Interviewer: The target is an HTH arsR-type domain-containing protein from Bacteroidota: MVHTASFNNSIGFDEDLKIASSILRALAHPLRFKILNFINENDSVNVYSIYSVLNLDQSITSQQLRILREAGVVYTKRKGKEIFYSLQISQLKKIAEILSYFEKT

The starting nanobody is: QVQLVESGGGLVQPGGSLRLSCAASGFNFELYYLYWVRQAPGKGPEWLSHMEPLSDSAKYTDSVKGRFTISRDNAKNTLYLQMNSLKPDDTAVYYCVAASLFNISRLYWGQGTQVTVSS

Predicted complex (target, then binder):
């Protein structure tokens, strides 16, 4: 019963796959990709910079950022009176490791 | 603002070594494809080596495999090319090139650094 032993050891891997699935769903949208690229090219940005530079509606931008934050792809820091968004590199590394595992098989 | 500045080029004798550096700033260095590209006079660009975002793996073209080593230091936002066993055919301008994981069609180029291999 080799299969049952490896099944028990997959609980942490199943959680990683759930996290990876959530991240991939959050990335599967052209507007969120555009926002992520803008953040990636500028290190850290406030919401005003995102919607003004990308010529987006403010409420739509806030909605997309909420989806990205809930997926753990971005995080926020307060700098004075403003909120800045940055990419969560640790989460992106996690999904890259999972994807790399599947590529080798 | 994405900035890439190469350094470390120069004149070297055949069989010699050079280490090129590419200082990067203004972007999330770890989330970019990073390339070394060279262009000899009168020739098209040759894509020598690259590192993928979020990975330590490196790829090389056959002409430099075994002689050149690409590496990066994420703490210093610096990409390196260690060039050993240099040949006159390696004479070129060497460029650092970067592309965002989220927009691979947009390439950012450094100014280039001249490498000359001559007796």
């Amino acid at each position: 019963m080799v299969h049952t032993a490896s099944f028990n050891n997959s609980i942490g891997f199943d959680e990683d796959l759930k996290i990876a699935s959530s991240i991939l769903r959050a990335l599967a949208h052209p507007l969120r990709f555009k926002i992520l690229n803008f953040i990636n090219e500028n290190d850290s940005v406030n919401v005003y910079s995102i919607y003004s530079v990308l010529n987006l509606d403010q409420s739509i931008t806030s909605q997309q950022l909420r989806i990205l934050r809930e997926a753990g792809v971005v995080y926020t820091k307060r700098k004075g009176k403003e909120i800045f968004y940055s990419l969560q590199i640790s989460q992106l590394k996690k999904i890259a490791e999972i994807l790399s595992y599947f590529e080798k098989t | 603002q994405v900035q890439l500045v190469e350094s470390g080029g120069g004149l070297v004798q055949p069989g010699g070594s050079l280490r090129l550096s590419c200082a990067a700033s203004g972007f999330n260095f770890e989330l970019y494809y990073l390339y070394w590209v060279r262009q000899a006079p009168g020739k098209g660009p040759e894509w020598l080596s690259h590192m993928e975002p979020l990975s330590d793996s490196a790829k090389y073209t056959d002409s430099v495999k075994g002689r050149f080593t690409i590496s990066r230091d994420n703490a210093k936002n610096t990409l390196y090319l260690q060039m050993n066993s240099l040949k006159p055919d390696d004479t070129a301008v060497y460029y650092c090139v970067a592309a965002s994981l989220f927009n691979i069609s947009r390439l950012y180029w450094g100014q280039g650094t001249q490498v000359t291999v001559s007796s």

Where do they meet?

Designer: On a mostly helical target surface, with nonpolar Phe33, Leu36, Leu87, Ile89 and Leu92 alongside polar Asn37, Asn40, Glu41 and Lys93. Every structure and binding outcome here is a prediction, with no experiment behind it. Numbering is sequential along each chain. Mutated residues are always the nanobody's, and the partners they touch are the target's.

Interviewer: Phe27 touches Glu41; Leu31 meets Asn40, Leu87, Ile89 and Leu92; Leu101 grazes Asn40; Phe102 contacts Phe33, Leu36, Asn37 and Asn40. Good or bad for binding: F27V, L31W, L101F and F102L together?

Designer: Bad, as predicted, and no reliable pose emerges. Resizing these hydrophobic side chains may spoil the fit, but none can be singled out.

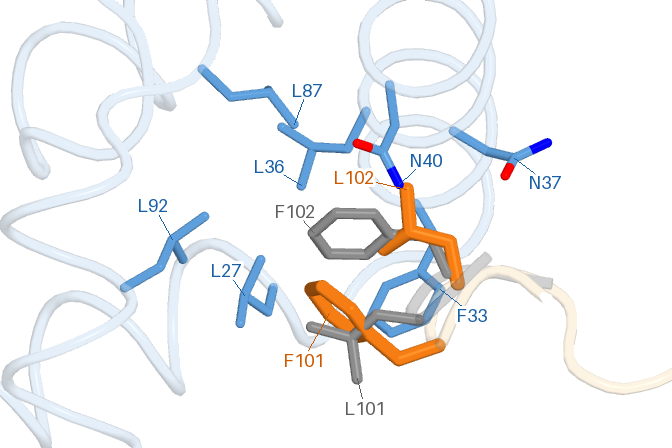
F102L and L101F near target Phe33, Leu36 and Asn40, with old side chains gray, new ones orange and target residues blue. Only one of the repeated predictions is pictured each time, with dashes for its possible hydrogen bonds; a bond that most other predictions lack is treated as absent in the text.

Interviewer: Leu54 rests against Leu92, Lys93 and Ala96. With L54R, does the binder hold on any differently?

Designer: Yes, it is predicted to lose hold, and its placement becomes uncertain. In this setting, arginine's charge may sit poorly beside Lys93.

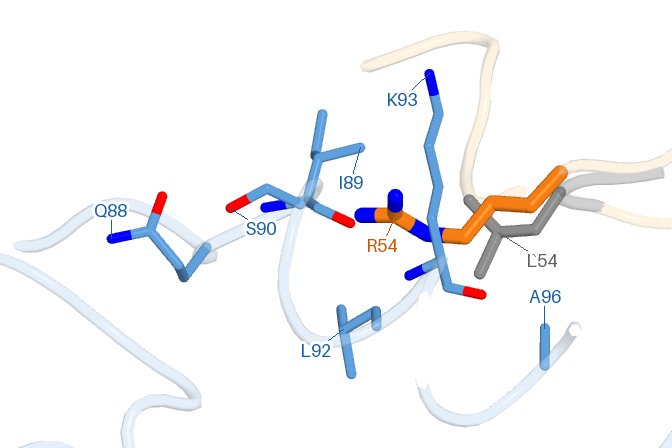
L54R near target Leu92, Lys93 and Ala96.

Interviewer: Gly26 skims Glu41, Asn42 and Asp43, while Tyr32 contacts Asn40. Which way does binding move with G26H and Y32F?

Designer: Sharply upward in the prediction, making this the best design so far. His26 stays peripheral, while Phe32 touches both Asn40 and Glu41. The binder's Val2 also reaches Glu41, though its Asn28 loses a hydrogen bond to Asn40. Dropping the hydroxyl may let the ring settle closer, but neither mutation is tested alone here.

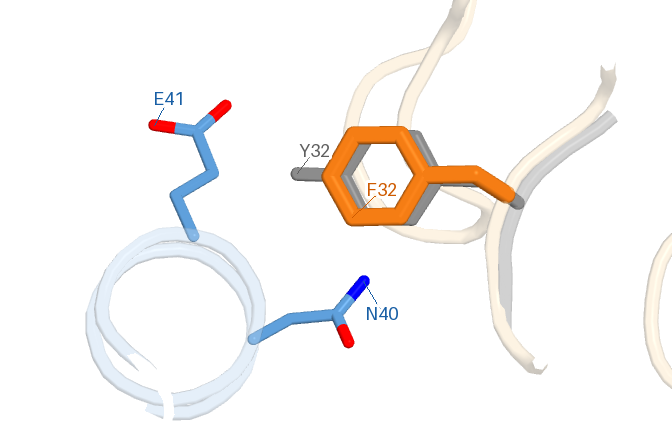
Y32F beside target Asn40 and Glu41.

Interviewer: Phe102 lies against Phe33, Leu36, Asn37 and Asn40, and Tyr108 hydrogen-bonds to Glu41. Should I prioritize F102I with Y108H?

Designer: No, predicted binding falls steeply, with no dependable pose. Isoleucine lacks the flat ring and histidine has less reach; either could matter.

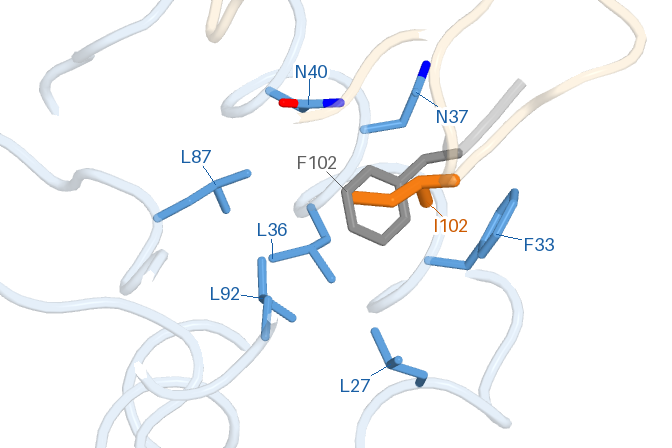
F102I near target Phe33, Leu36 and Asn37.

Interviewer: Glu30 forms a salt bridge with Lys93, Leu31 meets Asn40 and the nonpolar patch around Ile89, and Phe32 and Tyr108 touch Glu41. Is the E30S, L31V, F32H, Y108D variant expected to keep, gain or lose binding?

Designer: Likely to lose a great deal, and it cannot be placed reliably. Removing a charge pair, shrinking Leu31 and putting an acid near Glu41 are all plausible costs.

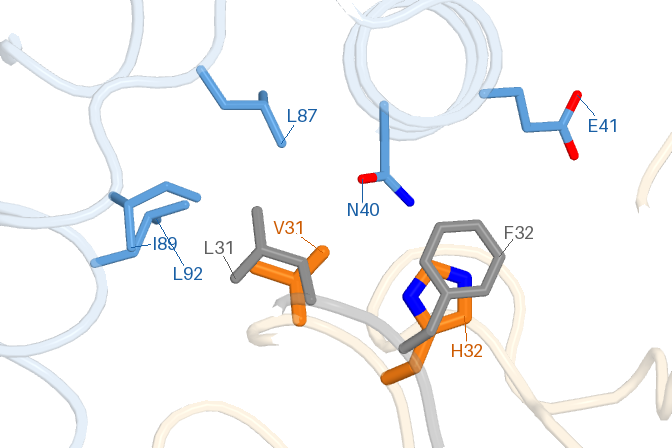
L31V and F32H near target Asn40, Glu41 and Ile89.

Interviewer: Asn28 hydrogen-bonds to the backbone of Ile39 and Asn40, Phe32 and Tyr108 contact Glu41, and Leu54 touches Leu92. True or false: with N28S, F32D, L54Y and Y108V, binding falls below the best design so far.

Designer: True, far below in the prediction, with no trustworthy pose. Serine may be too short for those bonds, and aspartate may repel Glu41, but the effects are inseparable.

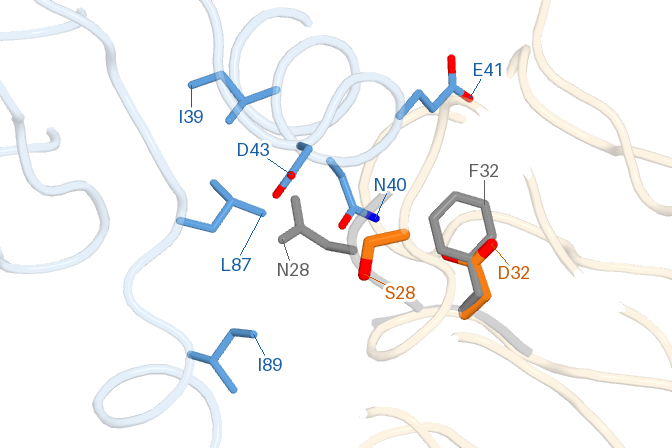
N28S and F32D near target Ile39, Asn40 and Glu41.

Interviewer: Back to Phe102, against Phe33, Leu36 and the two asparagines. Is F102Y alone good or bad?

Designer: Very bad for predicted binding, and the pose is unresolved. Only a hydroxyl is added, suggesting little tolerance for extra length or polarity here.

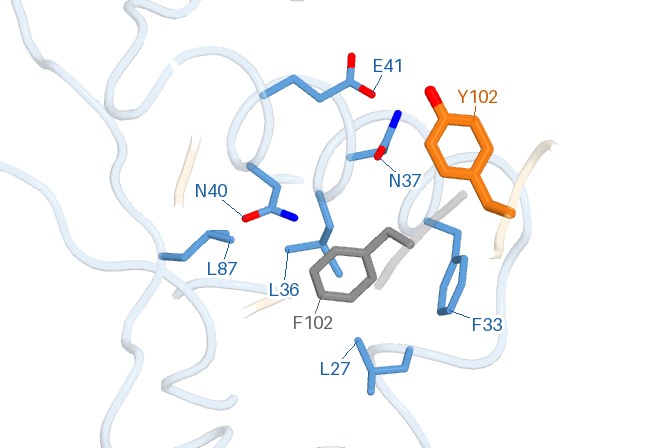
F102Y near target Phe33, Leu36 and Asn40.

Interviewer: If F102L alone replaces that ring against Phe33 and its neighbors, does the hold change?

Designer: Yes, the modelled hold is much weaker. Leucine still touches Phe33, Leu36 and Asn37 but misses Asn40. The binder's Leu54 also loses Leu92, while its Ser100 gains contact with Glu41. A smaller hydrophobe apparently underfills the site.

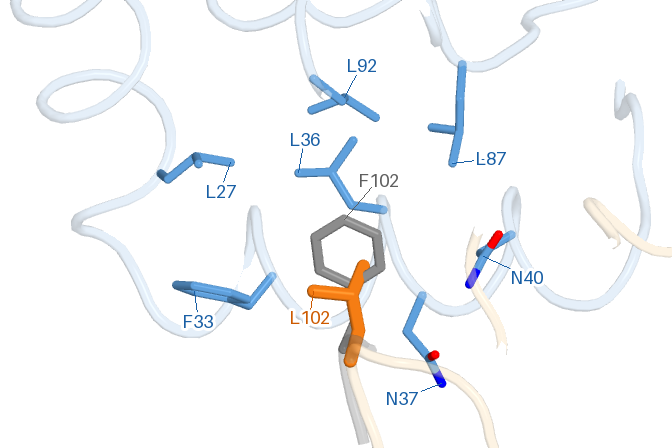
F102L near target Phe33, Leu36 and Asn37.

Interviewer: And which direction for F102M, at that same contact with Phe33 and Leu36?

Designer: Steeply downward, as computed, with no convincing pose. Flexible methionine probably cannot reproduce a rigid aromatic face.

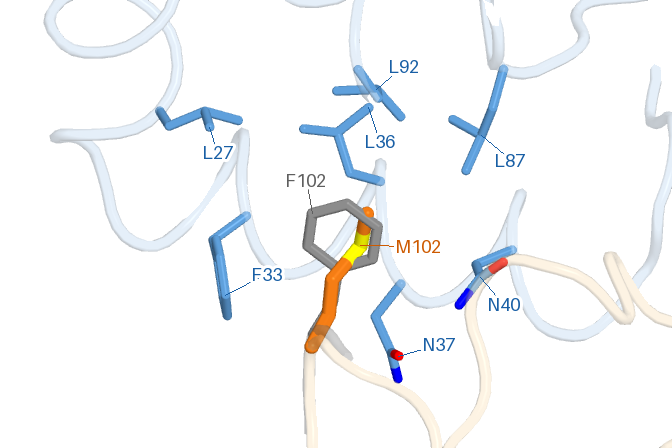
F102M near target Phe33, Leu36 and Asn40.

Interviewer: Leu31 nestles against Leu87, Ile89 and Leu92, and its backbone hydrogen-bonds to Asn40. Should I prioritize L31I?

Designer: No, expected binding drops heavily and the placement is unreliable. The size is unchanged, so branching nearer the backbone probably disturbs the fit.

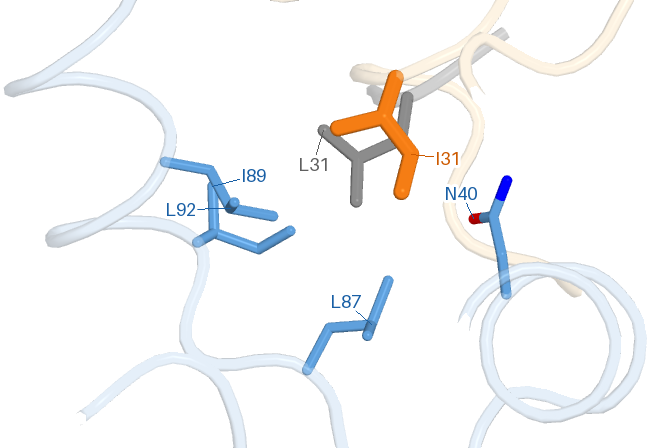
L31I near target Asn40, Leu87, Ile89 and Leu92.

Interviewer: Phe27 leans on Glu41. Would F27E keep, gain or lose binding?

Designer: Likely to lose some. Glu27 makes a backbone hydrogen bond with Asp43 but brings like charges together, and the binder's Asn28 loses its backbone-to-backbone bond with Asn40. This acidic edge seems a poor home for another acid.

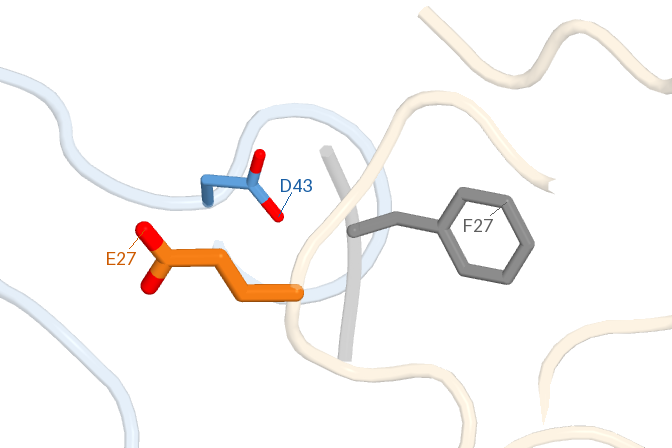
F27E beside target Asp43.

Interviewer: His26 skims Glu41 through Asp43, Glu52 has no steady partner, Leu54 touches Leu92, Lys93 and Ala96, and Leu101 grazes Asn40. True or false: H26G, E52S, L54R and L101I together weaken binding.

Designer: False; predicted binding improves, and this becomes the best design so far. Arg54 now contacts Glu97 and the target's Ser100, while Gly26, Ser52 and Ile101 touch little or nothing. The binder's Asn28 adds Ile89 and a hydrogen bond to Asp43's backbone, and its Leu31 reaches Lys93. L54R hurt earlier, so context apparently matters. Perhaps removing the binder's Glu52 frees arginine to approach Glu97, but no mutation earns sole credit.

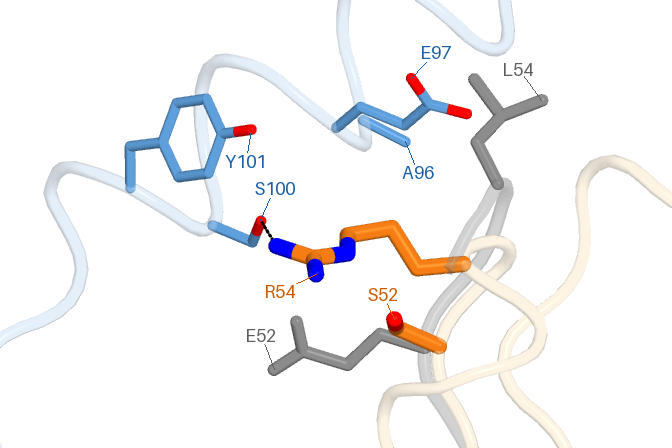
L54R and E52S near target Ala96, Glu97 and Ser100.

Interviewer: Phe32 covers Asn40 and Glu41, and Phe102 now adds Leu92 to its partners. Good or bad: F32I with F102Y?

Designer: Very bad in the prediction, with no settled pose. F102Y was damaging alone, so this says little about Ile32.

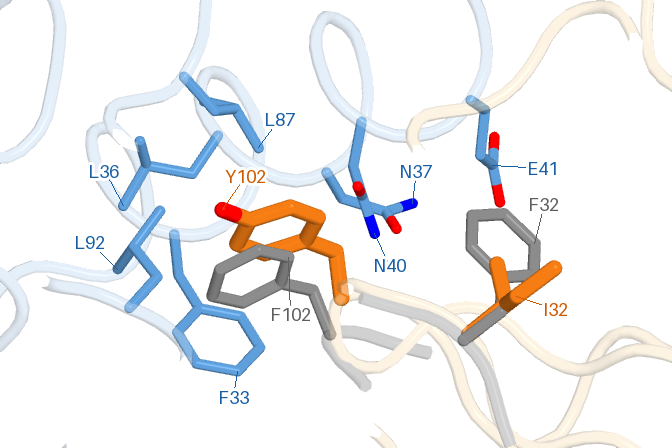
F102Y and F32I near target Phe33, Asn40 and Glu41.

Interviewer: The binder's Ser100 hydrogen-bonds to Asn37 and Asn40, and Tyr108 to Glu41. Do S100M and Y108D together alter the hold?

Designer: Yes, the predicted hold weakens greatly, and no credible pose appears. Methionine cannot replace serine's hydroxyl, and aspartate may repel Glu41; either could be responsible.

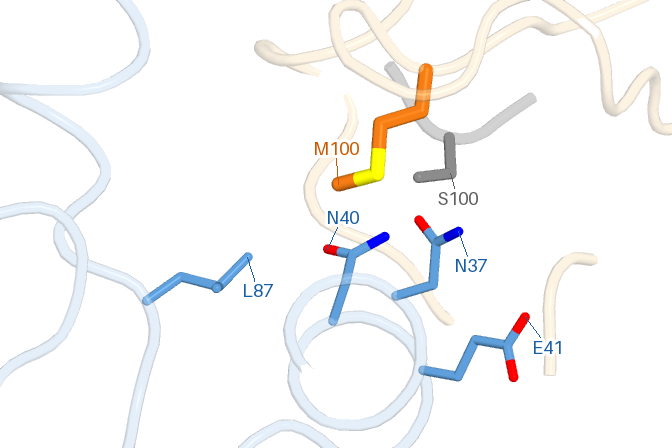
S100M near target Asn37 and Asn40.

Interviewer: Asn28 bonds to the target's backbone, Arg54 touches Glu97, Phe102 meets Phe33 and Leu36, and Tyr108 bonds to Glu41. Which direction for N28Y, R54L, F102Y and Y108N?

Designer: Far downward in the model, leaving the pose uncertain. F102Y could explain that by itself, though losing Asn28's amide may add to it.

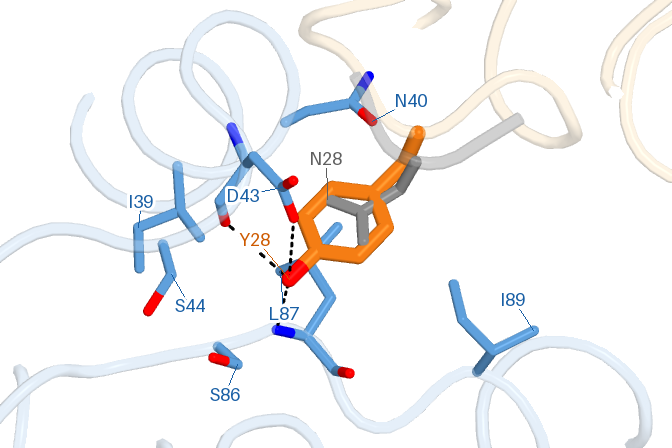
N28Y near target Ile39, Asn40 and Asp43.

Interviewer: Ile104 has no steady target contact. Should I prioritize I104T?

Designer: Yes, predicted binding rises, giving a new best design so far. Thr104 only brushes Glu103, so contacts hardly explain the gain. A polar side chain may simply suit this edge better.

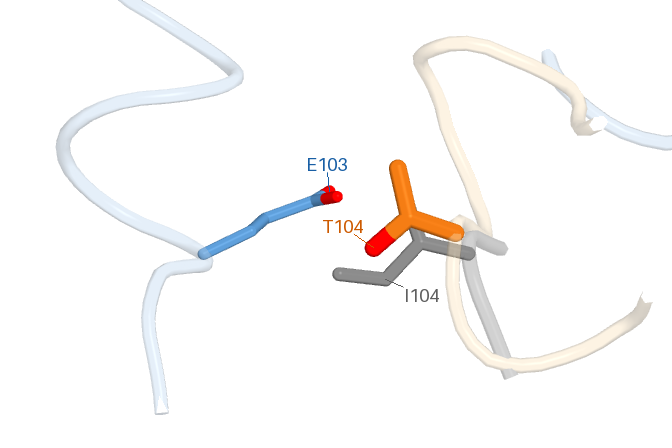
I104T beside target Glu103.

Interviewer: Tyr33 touches and hydrogen-bonds to the target's Ser100. Would Y33W keep, gain or lose binding?

Designer: Likely to keep it, so Tyr33 stays. Trp33 trades that bond for contact with Glu97. The binder's Thr104 gains a backbone hydrogen bond to Glu103, but its Asp56 comes near the like-charged Glu97. These effects may cancel.

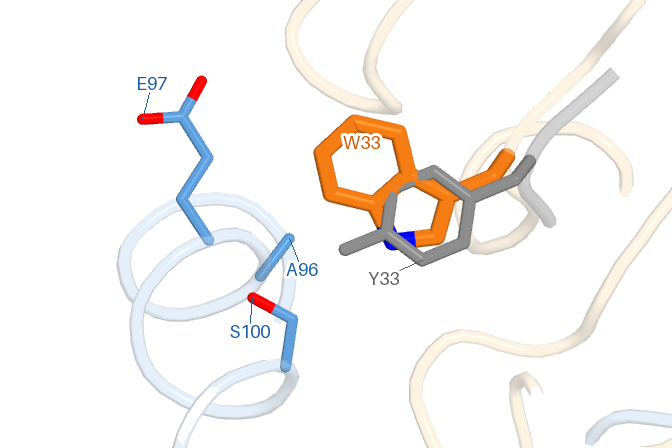
Y33W near target Ala96, Glu97 and Ser100.

Interviewer: Which design is best overall?

Designer: The one carrying Y32F, E52S, L54R, L101I and I104T, with Gly26 restored. It is predicted to bind far better than the start, through a confidently modelled interface.

Its sequence is: QVQLVESGGGLVQPGGSLRLSCAASGFNFELFYLYWVRQAPGKGPEWLSHMSPRSDSAKYTDSVKGRFTISRDNAKNTLYLQMNSLKPDDTAVYYCVAASIFNTSRLYWGQGTQVTVSS

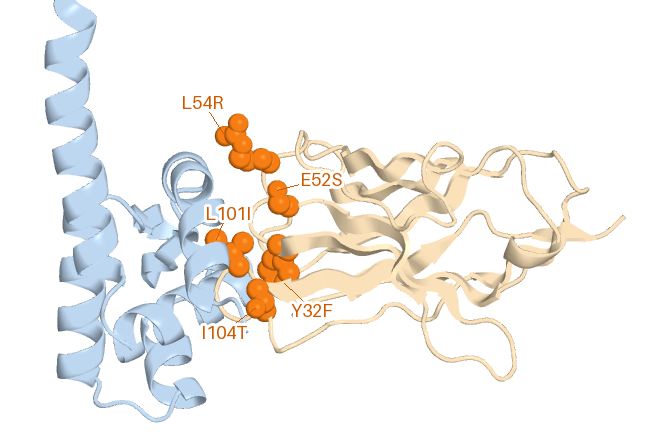
The final complex, with the target pale blue, the binder pale orange and side chains differing from the start as orange spheres.

Interviewer: What does this target want from a binder?

Designer: The predictions favor two precisely shaped hydrophobic anchors: Phe102 against the target's Phe33 and Leu36, and Leu31 against its Leu87, Ile89 and Leu92. Around them they favor keeping the binder's polar contacts: Asn28 to the backbone around Asn40, Ser100 to Asn37 and Asn40, Tyr108 to Glu41, and Glu30 to Lys93, although these are only mutated in combinations.

Phenylalanines at binder positions 27 and 32 suit the surface by Glu41. Position 33 accepts tyrosine or tryptophan, threonine is preferred to isoleucine at 104, and Arg54 seems to depend on its surroundings. The predictions argue against an added acid near the target's Glu41 and Asp43, and against even conservative substitutions at either anchor.